# Substitutions in a minibinder against THEM4

The target is the acyl-coenzyme A thioesterase THEM4 from Penicillium.

Target sequence: MRSLFEGYRPTFKPHSLGYEAESLLLLTPSQQMCYYDGKLFGGYIALLMDRILADCCKHKDKPAFTAYLNTSFNHSVPPSGPMLLRAWPEKVEGRKVFLKGSVRIPGKEAHDWVDAVRTDALFIRPKP

Starting binder sequence: SKEKKEKLLERKRLVEEFFDIIEKLLKDSIEEKQKNYEEFKSYGDDDDDDKEILKNMKENLEQFKEYYKEFLKIRKKVEKKLEEELEEQ

The two are predicted to dock like this:
């Protein structure tokens, strides 16, 4: 749904195994309300990651299905700050496409980014 | 004041609409992940044993079930807070 992903605008660049994807995202006030104790709800973050990992997965005419999207939360993500969503392929074994993802947030210095969330995913392409 | 109450009502409506979307997506994701887990478990491909993949798929399904439970708690707390703010107007 567009309202869930407002502001999400991924860019892609070539990778030896397909494409990398990145999206800088600043949430709207309504999106920011999905929080607890000053941190963005982890399930919402997982839905955002599912979207960028799917967009990153290289497929032309055939959808790949998500086998898993396992997320680790290393630091709290504030709902009001910018976040950088990232997805990239790690390896491809036949129909199995292994992907990595992260959410980066600003660190102490202006150009420092901290990996607050990491995702390991597997997408499986349909048979030819 | 009327203006303040009208702003609170609009905010409540937007938040509830957003939460409806998230709740549906989490429920749909759990159903899809459960279906995919069962399909992969029964899969008869020529590939070697994928025990690690099945383990990760099960963990993912359980993680999304936890997301759903956590979301319901968040939703209840936020909606209660918004209702209390409206009653103060």

All structures and changes in binding described here are computed predictions, not measurements.

## Variant 1

The substitution L to Q at position 25, in the binder's first helix, is predicted to be advantageous. Q25 rests against target L4 and L47 just as L25 does, so the contacts do not explain the gain from this more polar side chain. This variant becomes the parent, the design on which further substitutions are made.

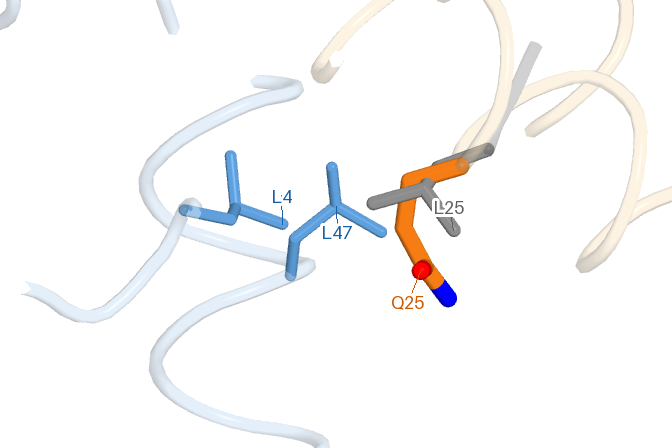
L to Q at position 25 beside target L4 and L47, with the old side chain gray, the new one orange and target residues blue. Each close-up shows one of several predicted models, with close polar atoms joined by dashes; the text follows the consensus of the predictions, so the two can differ.

## Variant 2

Changing E to M at position 17 is predicted to be tolerated. In the first helix, E17 only grazes target M1, whereas the hydrophobic methionine settles against it. Contact with the very end of the target chain seems to add little, and the parent stays.

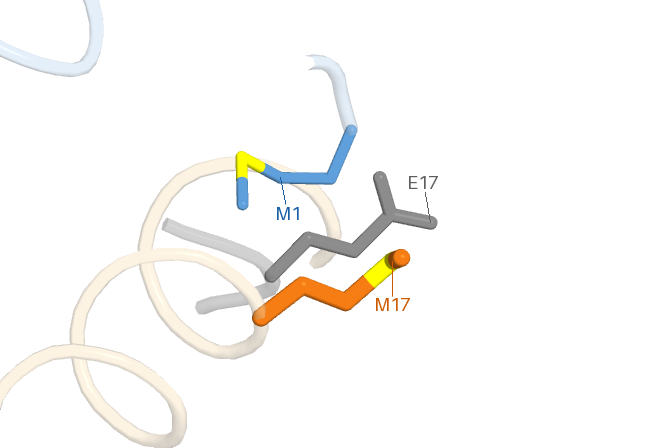
E to M at position 17, near target M1.

## Variant 3

Together, F to W at position 19 and M to Y at position 57 are predicted to be damaging. W19 keeps target M33 and C34 as neighbors and adds a hydrogen bond to the M33 backbone. In the second helix, Y57 reaches target T66 as well as A67.

Elsewhere, binder V15, F18 and E70 lose contact with target M33, Y44 and F41, respectively. The larger rings may disturb the surrounding fit, and neither is kept.

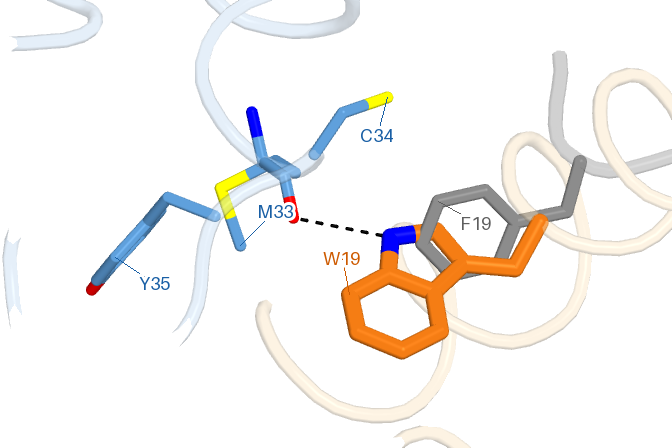
F to W at position 19, with target M33, C34 and Y35.

## Variant 4

The pairing of F to Y at position 18 with E to K at position 70 is predicted to be neutral. Y18 gives up target L4, S30 and Y44 for C34 and Y35, hydrogen bonding to the latter. In the second helix, K70 retains little of the glutamate's contact with target F41. Gains and losses may cancel, and the parent is unchanged.

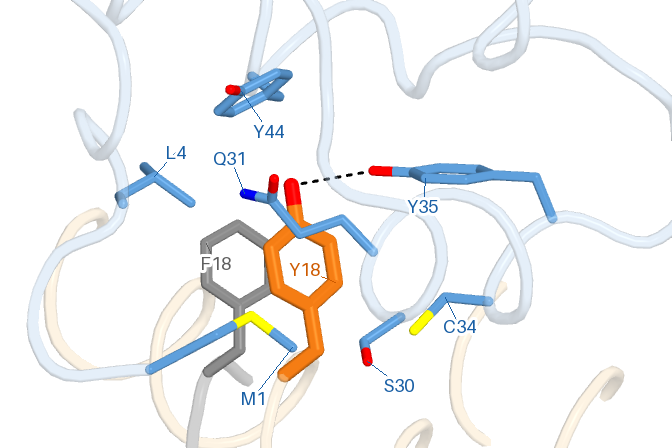
F to Y at position 18, among target residues including Q31, C34, Y35 and Y44.

## Variant 5

Combining E to N at position 17, Q to N at position 63 and E to Y at position 70 is predicted to be severely damaging. In the parent, E17 brushes target M1, Q63 brushes target L69 and T71, and E70 lies against target F41. None of their replacements holds a stable contact, and binder F19 and Y67 also part from target M33 and G42, respectively. These modest losses do not clearly explain so large an effect, and the set is discarded.

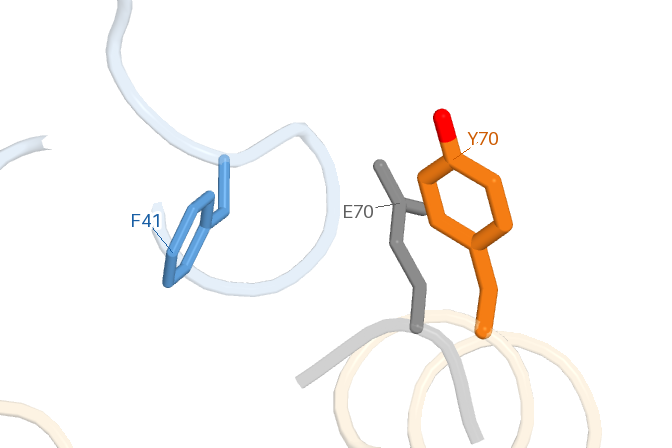
E to Y at position 70, shown with target F41.

## Variant 6

This variant carries F to Y at position 18, L to I at position 26 and F to D at position 64, and is predicted to be damaging. The binder shifts on the target. Y18 loses target L4 and Y44, I26 loosens the leucine's contact with target L47, and D64 loses the ring's light touch on target A46 and L47.

A carboxylate plausibly suits that nonpolar patch poorly, although its effect is not isolated. The parent is retained.

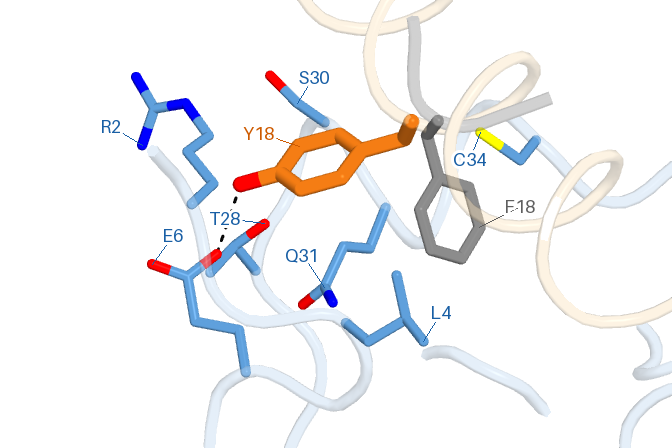
F to Y at position 18, with target residues including R2, L4, S30 and Q31.

## Variant 7

On its own, F to M at position 18 is predicted to be tolerated. M18 stays against target S30 and Q31 while trading L4 and Y44 for R2 and C34, and binder E17 gains a salt bridge to target R2. An aromatic ring therefore appears unnecessary at position 18, but the substitution is not carried forward.

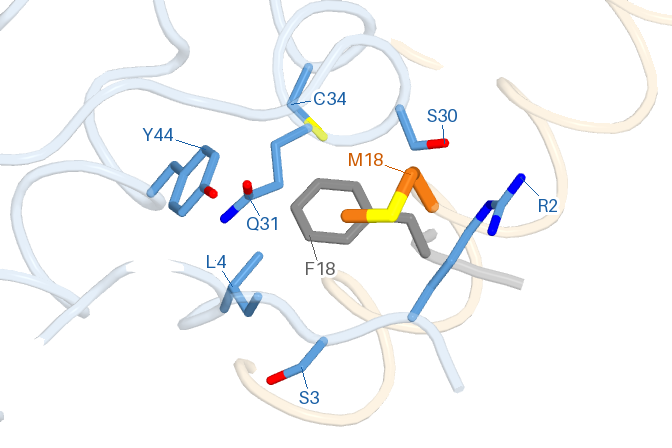
F to M at position 18, with target R2, S30, Q31, C34 and their neighbors.

## Variant 8

The substitutions L to F at position 26 and Y to K at position 43 are predicted to be advantageous. Where L26 meets only target L47, F26 spans target F41, G43 and L47. Binder position 43, at the end of the first helix, makes no lasting contact with either side chain. Farther away, binder D49 gains a salt bridge to target K96.

The broad ring may fill space beside the target glycine, which has no side chain, though the credit belongs to the pair. Both substitutions enter the parent.

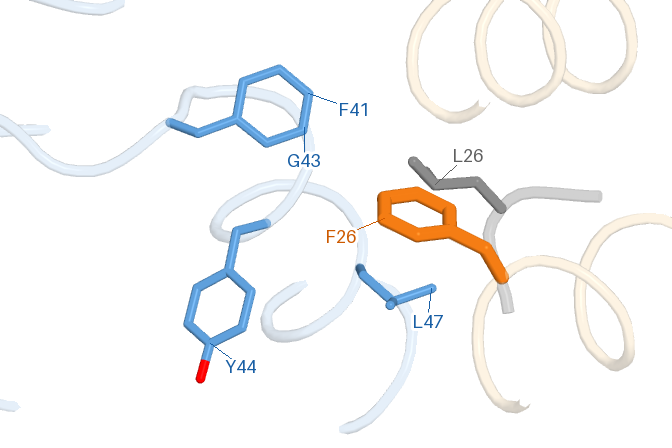
L to F at position 26, beside target F41, G43, Y44 and L47.

## Variant 9

Little change is predicted from L to D at position 14, I to A at position 74 and K to V at position 81. D14 only skims target S30, which L14 contacts more fully, and the short A74 no longer reaches target F41. Position 81 remains off the interface. The lost contacts appear dispensable here, and the parent stands.

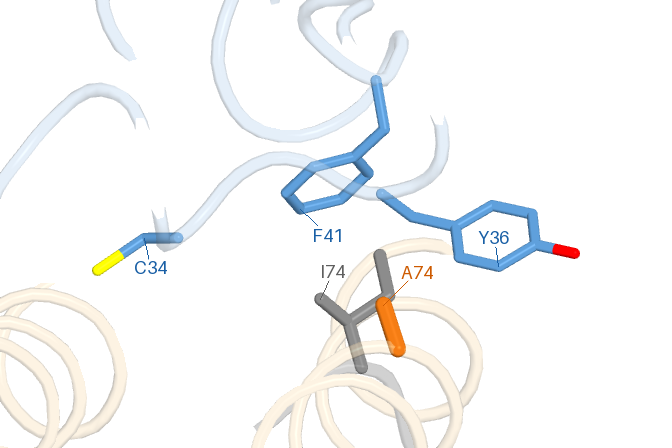
I to A at position 74, with target C34, Y36 and F41.

## Variant 10

With E to K at position 17 and E to H at position 70, the prediction is that both are tolerated together. Reversing the charge at position 17 removes its salt bridge to target R2, while H70 preserves the contact with target F41. That salt bridge seems to contribute little, as is common for exposed ion pairs. Neither substitution is adopted.

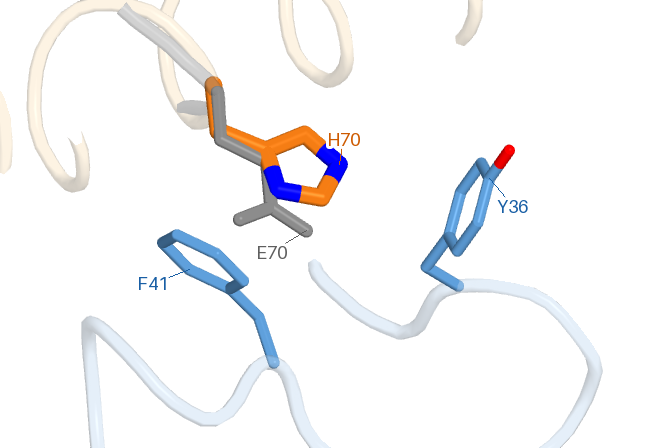
E to H at position 70, near target Y36 and F41.

## Variant 11

The single substitution F to E at position 40, late in the first helix, is predicted to be neutral. E40 still leans on target F65 and adds a salt bridge to target R95. The charge pair may compensate for the missing aromatic surface. The parent keeps F40.

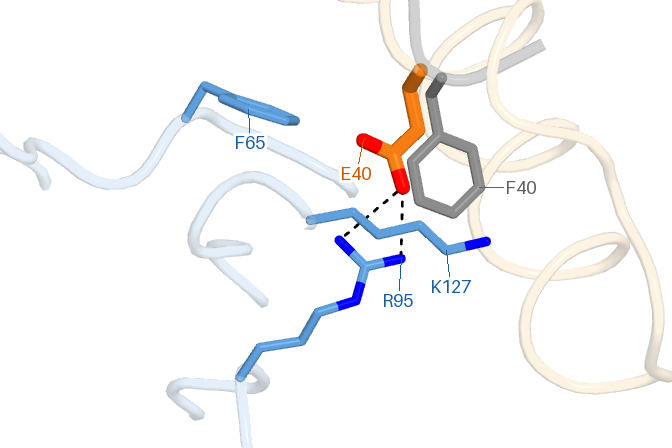
F to E at position 40, with target F65, R95 and K127.

## Variant 12

Introducing R to K at position 11, L to K at position 14 and K to M at position 81 is predicted to be tolerated. K11 loses the arginine's contact with target M33, K14 draws back from target S30, and M81 comes just within reach of target M33 and Y35. These positions toward the binder's termini seem peripheral, and the parent remains as it is.

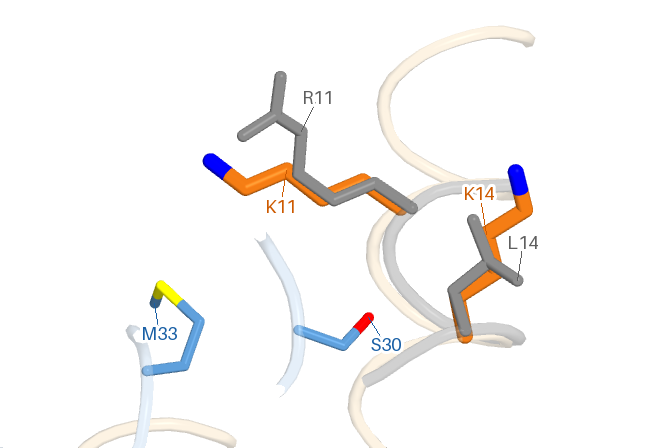
R to K at position 11 and L to K at position 14, with target S30 and M33.

## Variant 13

Substituting I to W at position 21 leaves predicted binding about the same. I21 lies against target R2 and L4, whereas the larger W21 covers S3, L4 and F5. Extra bulk against the target's N-terminal segment brings no evident benefit, so I21 stays.

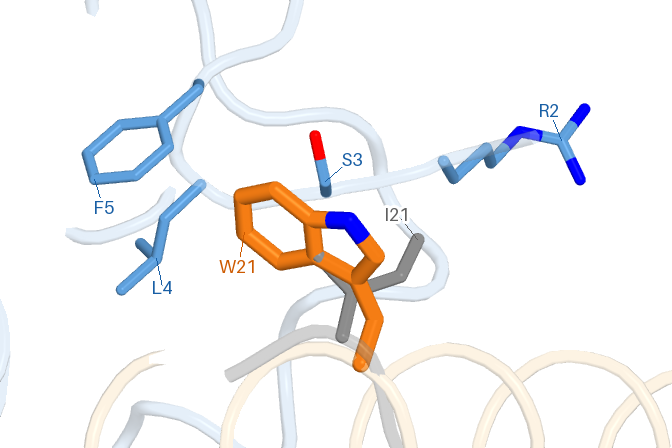
I to W at position 21, alongside target R2, S3, L4 and F5.

## Variant 14

Taken together, F to D at position 18, E to Y at position 39 and F to E at position 40 are predicted to be advantageous. F18 sits against target Q31, C34 and Y44. D18 instead forms a salt bridge to target R2 and hydrogen bonds to S30 and the Q31 backbone.

E39 has no stable partner, but Y39 lies against target F65 and P126 and hydrogen bonds to the K127 backbone. E40 keeps target F65, adds I124, pairs with R95 and also bonds to the K127 backbone. Binder K43 and G44 now engage K127 too.

Since E40 alone is neutral in variant 11, a reasonable inference is that Y39 helps secure the target's C-terminal tail, perhaps in concert with E40. Its contribution is not isolated, however. All three substitutions pass into the parent.

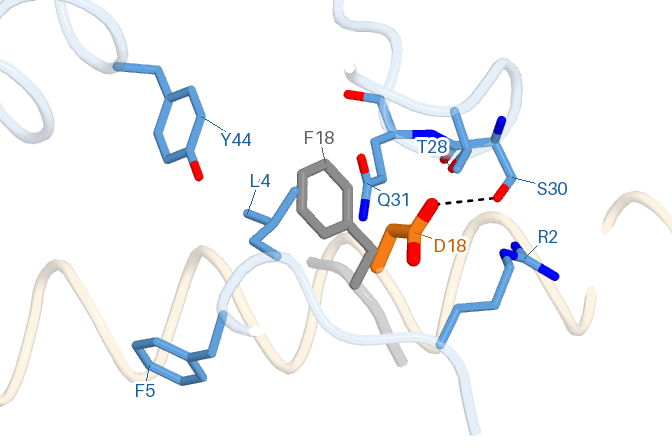
F to D at position 18, among target residues including R2, S30, Q31 and Y44.

## Variant 15

The set of I to V at position 21, D to Q at position 49 and F to V at position 71 is predicted to be tolerated. V21 keeps target M1 and S3, and uncharged Q49 loses the salt bridge to target K96. V71 fits against target F41 and Y44, where F71 only grazes F41. Closer packing may offset the lost charge pair, or both may be minor. The parent is kept.

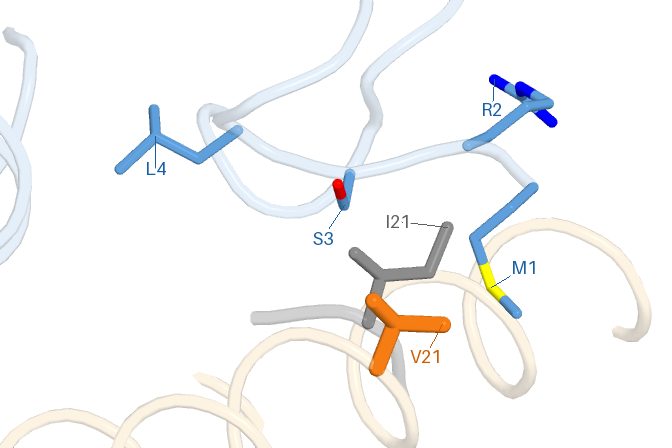
I to V at position 21, with target M1, R2, S3 and L4.

## Variant 16

A neutral result is predicted for L to Q at position 14, N to I at position 36 and E to I at position 70. Q14 leaves target R2, while I36 and I70 inherit the contacts with target F65 and F41, respectively. Binder Y39 and E40 both lose target F65, so added hydrophobicity seems merely to redistribute the packing. The parent does not change.

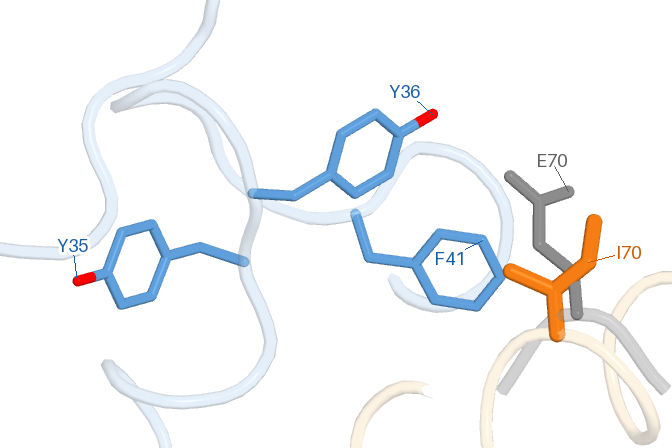
E to I at position 70, near target Y35, Y36 and F41.

## Variant 17

In combination, F to S at position 26, D to Y at position 50 and F to V at position 64 are predicted to be damaging. F26 covers target G43, Y44 and L47, but S26 scarcely reaches L47. V64 loses the ring's contacts with target A46, L47, D50 and L69. Binder Y50 rests on target K127 but cannot form the aspartate's salt bridges to R95 and K127.

Both the uncovered helix surface and the lost charge pairs could contribute. None of these substitutions is retained.

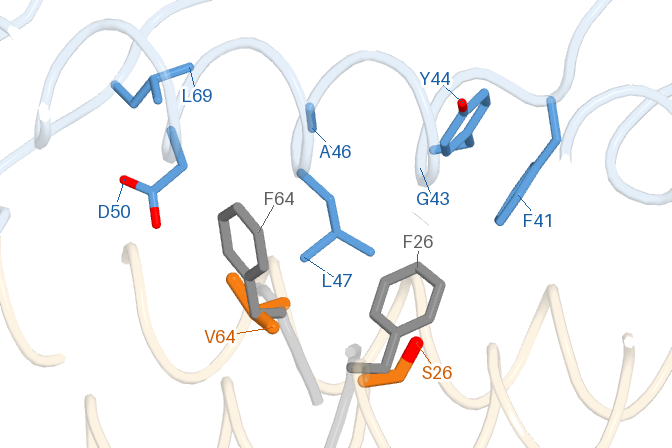
F to V at position 64 and F to S at position 26, with target residues including G43, Y44, A46, L47 and L69.

## Variant 18

The substitutions D to Y at position 18, Q to I at position 25 and E to W at position 70 are predicted to be tolerated. Y18 exchanges the aspartate's polar bonds for packing against target E6, S30 and Q31. Position 25 moves from target F5 to L4 and L47, and W70 stays on target F41. The bonds made by D18 thus appear replaceable in this setting. The parent stays.

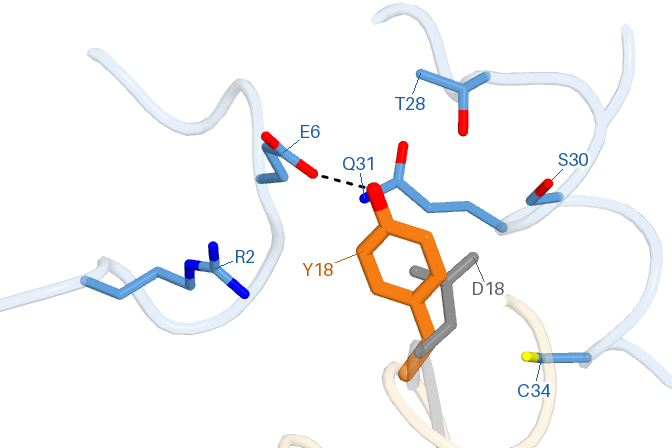
D to Y at position 18, with target residues including R2, E6, S30 and Q31.

## The resulting design and what the target favors

Variant 14 is the best design, with predicted binding far better than that of the starting binder. It carries the new residues D18, Q25, F26, Y39, E40 and K43.

Final binder sequence: SKEKKEKLLERKRLVEEDFDIIEKQFKDSIEEKQKNYEYEKSKGDDDDDDKEILKNMKENLEQFKEYYKEFLKIRKKVEKKLEEELEEQ

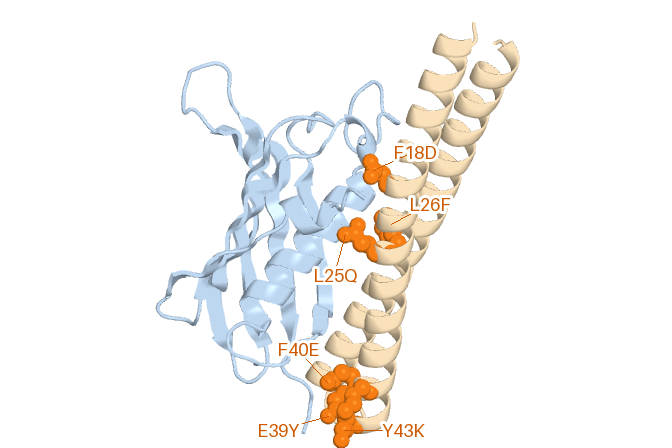
The final complex, with the target pale blue, the binder pale orange and side chains that differ from the start as orange spheres.

The predictions favor large hydrophobic rings at binder positions 26 and 64, covering the target helix around G43, A46 and L47. Nearby, glutamine is preferred to leucine at position 25, for no clear structural reason. They also favor an aromatic residue at 39 with an acidic one at 40, engaging target F65, R95 and the C-terminal tail. Binder I53, N56 and M57 lie on the target's strands, and acidic D49 and D50 face its basic side chains. Most of these preferences are inferred from grouped substitutions.

Binder positions 14, 17, 18, 21 and 70 accept varied side chains, and added bulk there brings no predicted gain. The changes to avoid, each seen only within a combination predicted to be damaging, are small or charged residues at 64, serine or isoleucine at 26, larger rings at 19 and 57 together, and especially asparagines at 17 and 63 with tyrosine at 70.